Researcher: The target is the DUF2513 domain-containing protein from Macrococcus caseolyticus: MQLKPDCVRQLLLAIEEQLNFNELKTVTDLKLDDSFALDDYLYSTKKLNEAGFINAKKLHGDGEIFDYYIVDMTFEGHEYLETIRSPKAWNFAKEKAADLGSFSLKTLGTIAQGYIETYIKGLF

The starting minibinder is: SAERAEYVRLQLQVFREEDGPGAWSDGKVARHKRFLAPVAERFTDQQIRGGIADLRRILAERAAQ

Modeller: All structures and binding outcomes here are computed predictions, not experimental measurements.

Researcher: Binder R31, in helix 2, hydrogen-bonds to the target's N22 backbone and rests against its N22 and L24. Assume R to L at position 31 is introduced. Is binding predicted to drop?

Modeller: Yes, it is predicted to drop sharply. Leucine keeps the packing but cannot make the hydrogen bond. Binder F35 also slips off target K25 and T26, and binder L36 off target Y69, so the cost may lie in a wider shift of helix 2. The start remains the parent sequence.

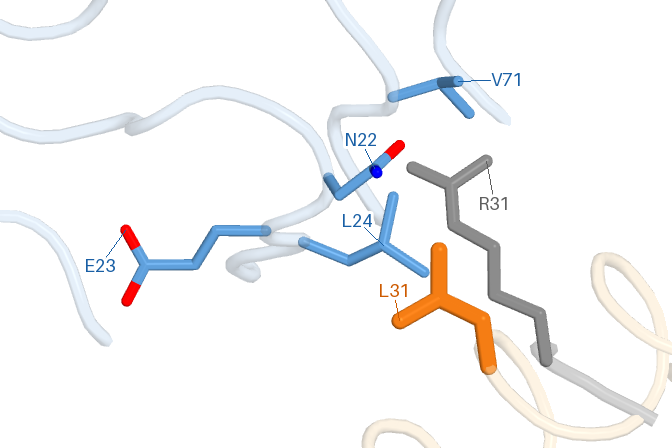
R to L at position 31, with the old side chain gray, the new one orange, and target N22, E23, L24 and V71 blue. The close-ups each come from a single predicted structure, whose polar contacts are dashed; the text follows the consensus of the predictions, so the two can differ.

Researcher: Binder L36 lies against target Y69, and binder Q46, in helix 3, grazes target D62. Will the target be bound less tightly after L to R at position 36 and Q to I at position 46?

Modeller: Yes, much less tightly in the prediction. R36 trades packing for a backbone hydrogen bond with target Y69, I46 makes no lasting contact, and binder R31 leaves target N22 and L24. A charge may suit this packing site poorly, though the mutations are not separated.

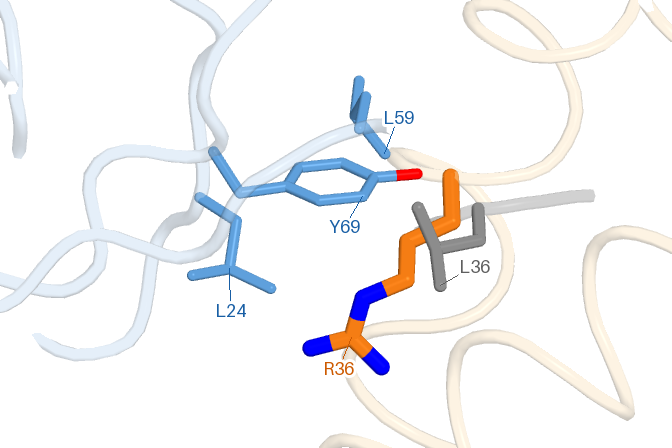
L to R at position 36, with target L24, L59 and Y69.

Researcher: In binder helix 1, V14 has no stable contact, while F15 leans on target K57, K58 and Y69. Is it correct to say that V to D at position 14 with F to A at position 15 outperforms the parent sequence?

Modeller: Yes, it is predicted to, and both mutations carry forward. D14 hydrogen-bonds to target H60, and A15 sits against target K57 with a backbone hydrogen bond. Binder Q11 gains a bond to the target's K58 backbone, and binder E18 a salt bridge to target K57. Removing the bulky ring may let the helix settle against this strand, but either mutation could be responsible.

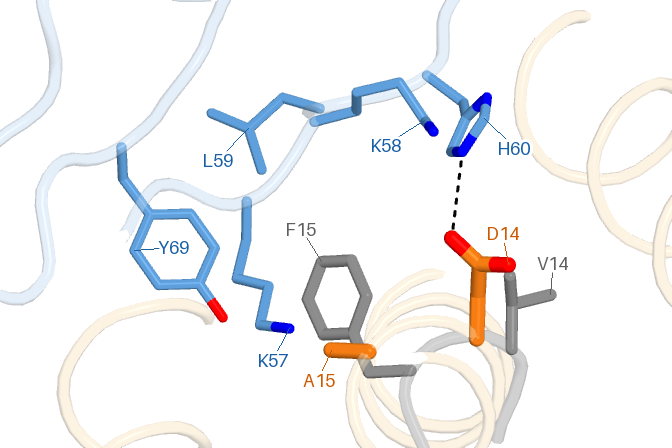
V to D at position 14 and F to A at position 15, with target K57 to H60 and Y69.

Researcher: Binder Q46 and G50 only brush target D62. Evaluate Q to R at position 46 with G to A at position 50 against the new parent sequence.

Modeller: Predicted binding probably matches it, so neither is kept. R46 still hardly reaches target D62, while the A50 methyl meets target G61 and D62. Binder D54 gains contacts with target G63 and E64, but binder Q11 loses its bond to the target's H60 backbone. These changes may cancel.

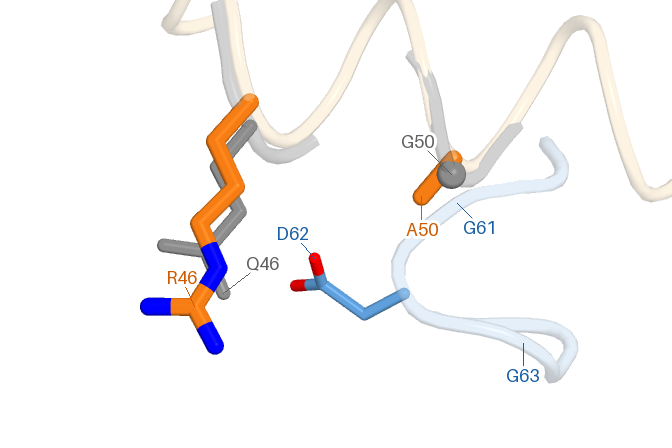
Q to R at position 46 and G to A at position 50, with target G61, D62 and G63.

Researcher: In this parent sequence, binder R31 bonds to the target's N22 backbone and touches its L24. Should R to L at position 31 be avoided here?

Modeller: Not necessarily; it is now predicted to be neutral, though it is not adopted. Leucine again loses the bond and stays on target L24, but its neighbours keep their contacts. The earlier penalty therefore seems to depend on the surrounding sequence.

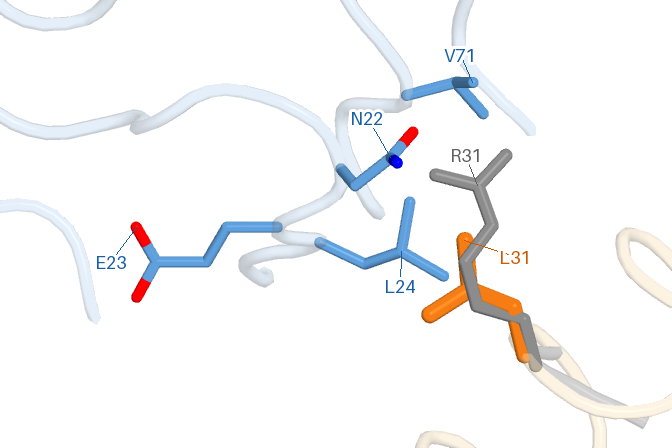
R to L at position 31, with target N22, E23, L24 and V71.

Researcher: Binder Q47, in helix 3, skims target G61 and D62. Would Q to L at position 47 make a stronger or weaker candidate?

Modeller: Neither; it seems equivalent in the prediction and is set aside. Leucine settles against target G61 and F66, but this added nonpolar contact apparently contributes little.

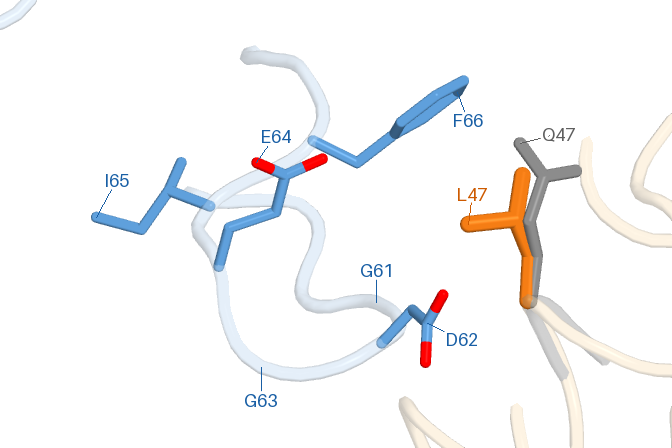
Q to L at position 47, with target G61 to F66.

Researcher: Binder E18, in helix 1, forms a salt bridge with target K57. Assume E to T at position 18. Is binding predicted to drop?

Modeller: No, it is predicted to stay level, and the parent sequence stands. Threonine hydrogen-bonds to target K57, and binder D54 gains contacts with target G63 and E64. A neutral polar partner may suffice while binder D19 still pairs with that lysine.

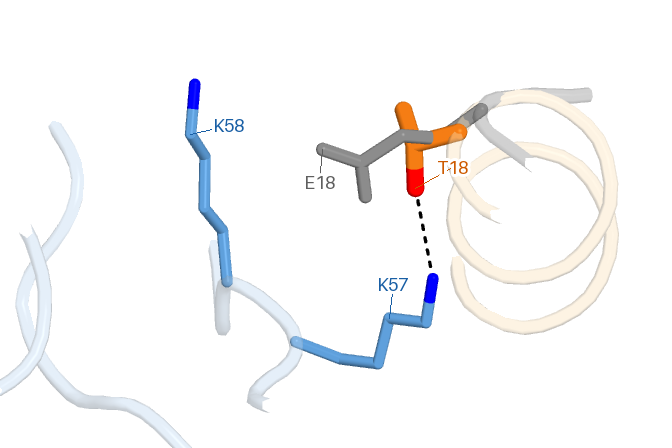
E to T at position 18, with target K57 and K58.

Researcher: Binder Q11 bonds to the backbone of target K58 and H60 and touches target L59. Binder F35 covers target L24, K25, T26 and Y69. Will binding be less tight after Q to M at position 11 and F to Y at position 35?

Modeller: Yes, it is modelled as less tight. Y35 keeps the packing and adds a bond to the target's T26 backbone. M11 retains only target L59, and binder D14 loses its bond to target H60. Methionine's lack of an amide to bond with the strand is a plausible cause, although Y35 could contribute.

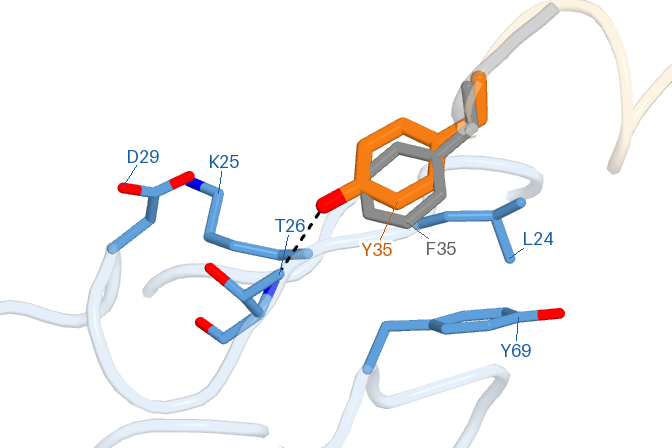
F to Y at position 35, with target L24, K25, T26, D29 and Y69.

Researcher: Binder L36 rests on target Y69, and binder Q47 lightly contacts target G61 and D62. Does L to K at position 36 with Q to E at position 47 outperform the parent sequence?

Modeller: No, it is predicted to underperform badly. K36 touches and hydrogen-bonds to target Y69, and E47 meets target F66, yet binder Q11 and D14 lose their bonds to target H60. Burying charges beside these aromatic rings may be costly and may displace helix 1.

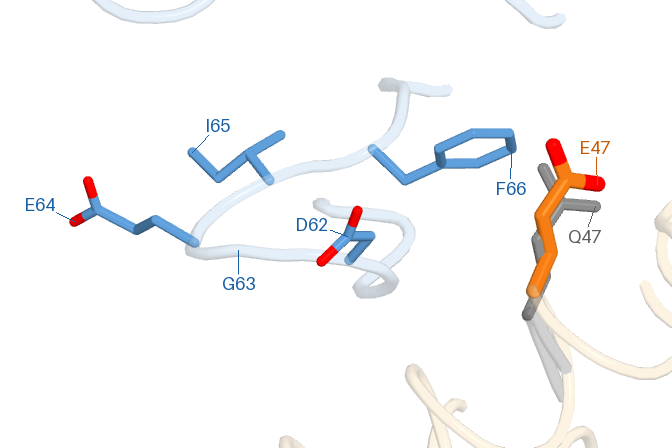
Q to E at position 47, with target D62 to F66.

Researcher: Binder D54, in helix 3, grazes target G61 and D62, while binder L36 has its contact with target Y69. Evaluate L to F at position 36 with D to Y at position 54.

Modeller: By prediction, this design probably falls far below the parent sequence. F36 reaches target L59 and Y69, and Y54 spreads over target H60 to G63. However, binder R31 leaves target N22 and L24, and binder A15 loses its packing against target K57. The larger rings may gain local contact at the expense of overall fit.

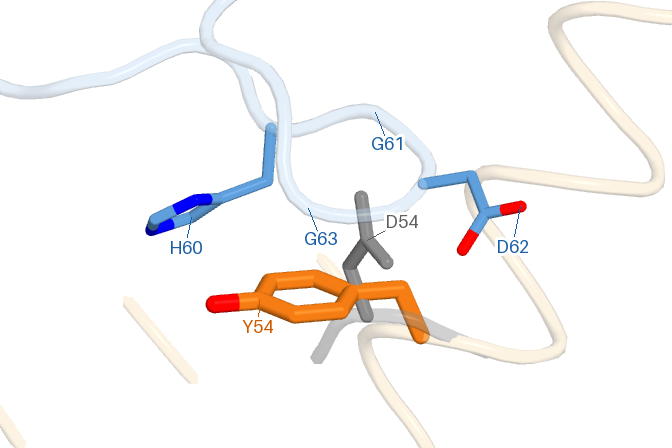
D to Y at position 54, with target H60 to G63.

Researcher: Binder D19 makes a salt bridge with target K57, and binder I58, in helix 3, just reaches target H60. Should D to G at position 19 with I to M at position 58 be avoided?

Modeller: Yes, predicted binding drops steeply. M58 lies against target H60, but G19 scarcely meets target K57, and binder E18 loses its salt bridge too. Leaving that lysine without acidic partners is a likely cost, and glycine may also loosen helix 1, though neither mutation is isolated.

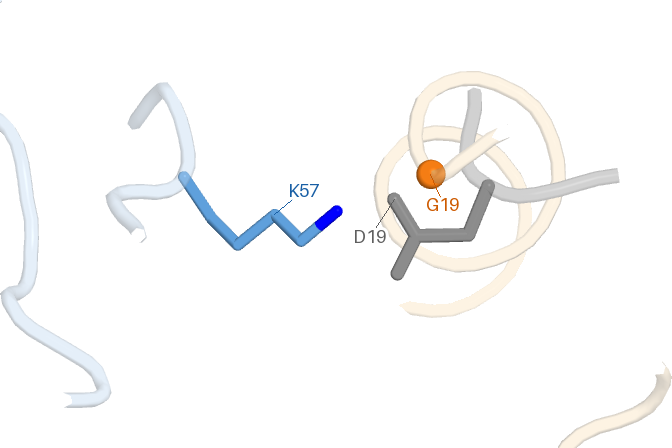
D to G at position 19, with target K57.

Researcher: Binder K33, in helix 2, has no regular target contact, and binder Q47 skims target G61 and D62. Is a design with K to E at position 33 and Q to R at position 47 stronger or weaker?

Modeller: Far weaker, the prediction suggests. The binder cannot be placed reliably on the target, so contacts offer no explanation.

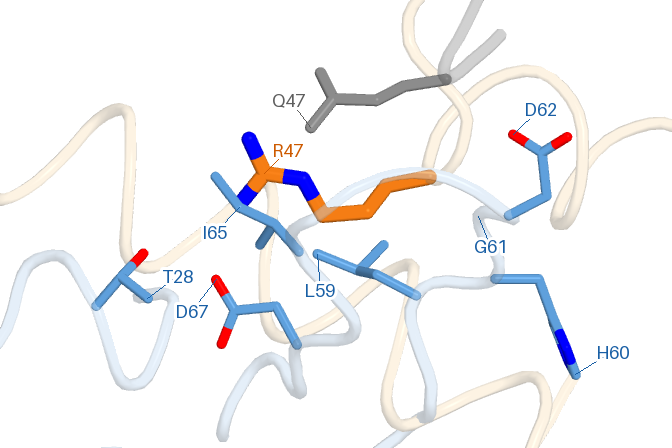
Q to R at position 47, overlaid on the parent sequence's pose, with target T28, L59 to D62, I65 and D67.

Researcher: Binder G50 brushes target D62. Assume G to S at position 50. Is binding predicted to drop?

Modeller: No, it is predicted to hold level, so glycine stays. Serine hydrogen-bonds to the backbone and side chain of target D62, and binder I58 meets target H60. The new bonds to this loop may merely replace bonds to water.

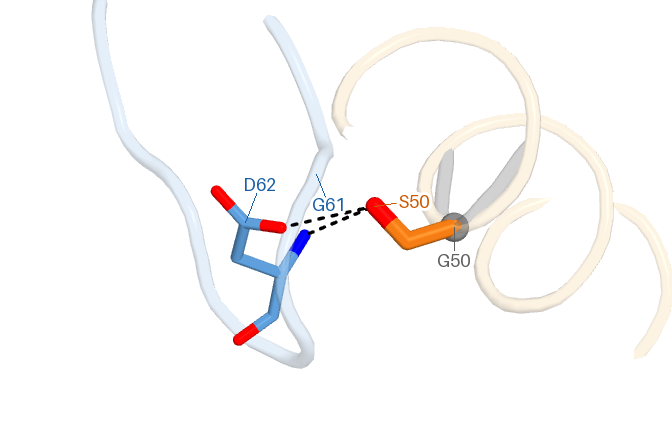
G to S at position 50, with target G61 and D62.

Researcher: Binder P38, in helix 2, makes no consistent target contact. Will the target be bound less tightly after P to Q at position 38?

Modeller: No, it is predicted to be bound more tightly, and Q38 joins the parent sequence. Glutamine has no consistent contact either, although binder I58 now rests on target H60. The benefit is probably indirect: proline lacks the backbone hydrogen used in helical bonding, so replacing it may steady helix 2.

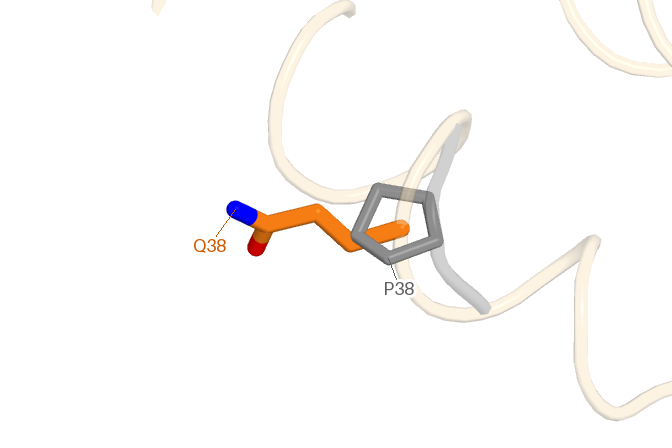
P to Q at position 38, with no target residue near enough to show.

Researcher: Binder Q11 holds the target's K58 and H60 backbone and touches its L59, while binder E18 now pairs with target K57 and K58. Is it correct that Q to S at position 11 with E to L at position 18 outperforms this parent sequence?

Modeller: No, it is predicted to underperform. Neither new residue keeps a stable contact, and binder A15 loses its backbone bond with target K57. Serine is probably too short to reach the strand, and leucine cannot pair with lysines; either could matter.

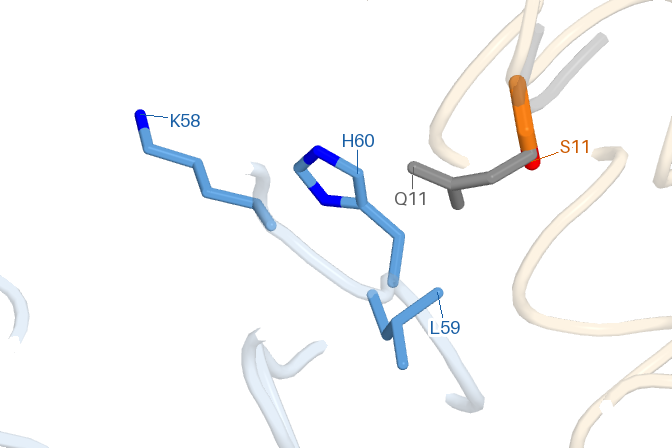
Q to S at position 11, with target K58, L59 and H60.

Researcher: Binder G51, in helix 3, lightly touches target H60, G61 and D62. Evaluate G to Y at position 51.

Modeller: It probably underperforms the parent sequence, going by the prediction. Tyrosine contacts target G61, D62 and F66, but binder Y7 loses its bond to the target's H60 backbone and binder Q47 leaves target F66. The ring seems to crowd out existing interactions.

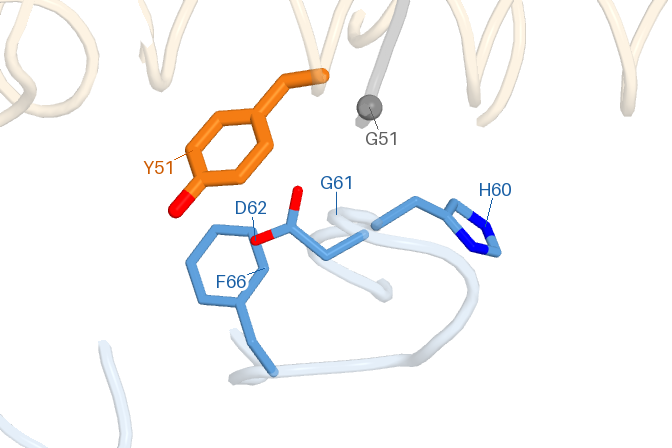
G to Y at position 51, with target H60, G61, D62 and F66.

Researcher: Binder R31 now lies against target N22 and L24, and binder Q47 against target F66. Should R to F at position 31 with Q to R at position 47 be avoided?

Modeller: Yes, predicted binding falls heavily, with no dependable arrangement of the complex to interpret. Both designs carrying R47 behave this way, which casts suspicion on it, but each has another mutation.

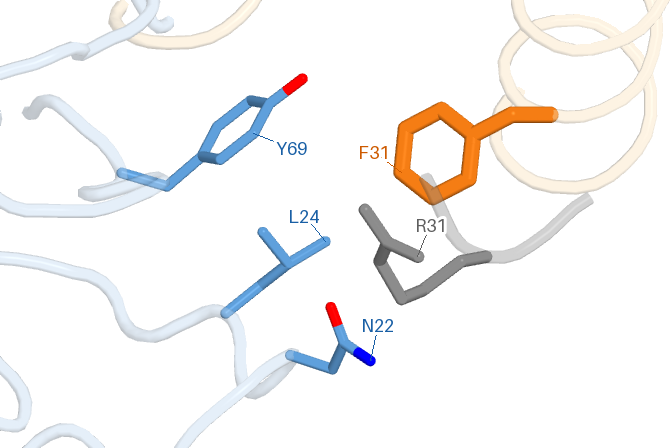
R to F at position 31, overlaid on the parent sequence's pose, with target N22, L24 and Y69.

Researcher: Binder Y7, in helix 1, bonds to the target's H60 backbone. Binder H32, in helix 2, touches target L24 and Y69 and hydrogen-bonds to the latter. Would Y to F at position 7 with H to S at position 32 be stronger or weaker?

Modeller: Much weaker, it seems from the prediction. F7 only grazes target H60, and S32 only target L24. Binder Q11 and A15 also lose bonds to target K58 and K57, respectively. Removing the tyrosine hydroxyl and histidine ring together probably loosens the hold of both helices.

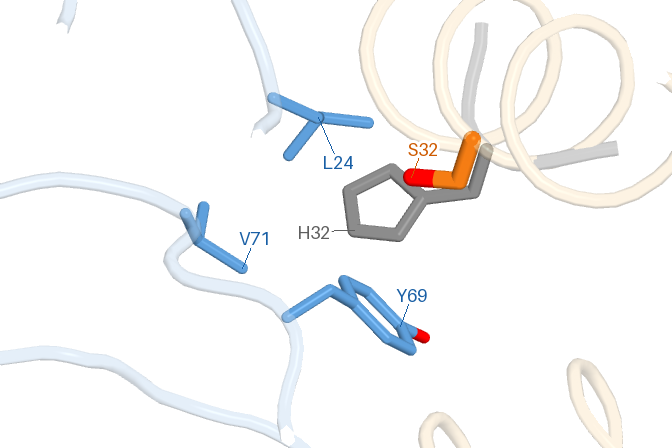
H to S at position 32, with target L24, Y69 and V71.

Researcher: Which design is best overall?

Modeller: It combines V to D at position 14, F to A at position 15 and P to Q at position 38. Its interface is confidently modelled, and it is predicted to bind far better than the start: SAERAEYVRLQLQDAREEDGPGAWSDGKVARHKRFLAQVAERFTDQQIRGGIADLRRILAERAAQ

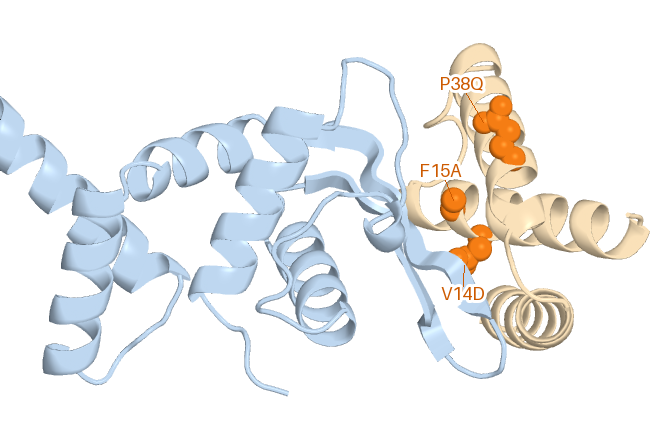
The whole final complex, with the target pale blue, the binder pale orange, and side chains that differ from the start as orange spheres.

Researcher: What does this target want from a binder?

Modeller: The predictions favor polar partners for the target's K57 to H60 strand: binder Y7 and Q11 bonding to its backbone, acidic D19, and an acidic or polar residue at 18. Small A15 is favored together with D14. Against target L24 to T26 and Y69, they favor the rings of binder H32 and F35 and the moderate nonpolar bulk of L36, on a helix without proline at 38. Binder R42 pairs with target D29, binder F43 and Q47 cover target F66, and binder L55 and I58 meet target H60.

They disfavor a bulky ring at binder position 51. Paired mutations also caution against charge at 36 or 47, rings at 36 and 54, and stripping the polar groups from 7, 11, 19 or 32. Added contacts near the target's D62 loop bring no predicted gain, so preserving the strand's hydrogen bonds and salt bridges appears to matter more.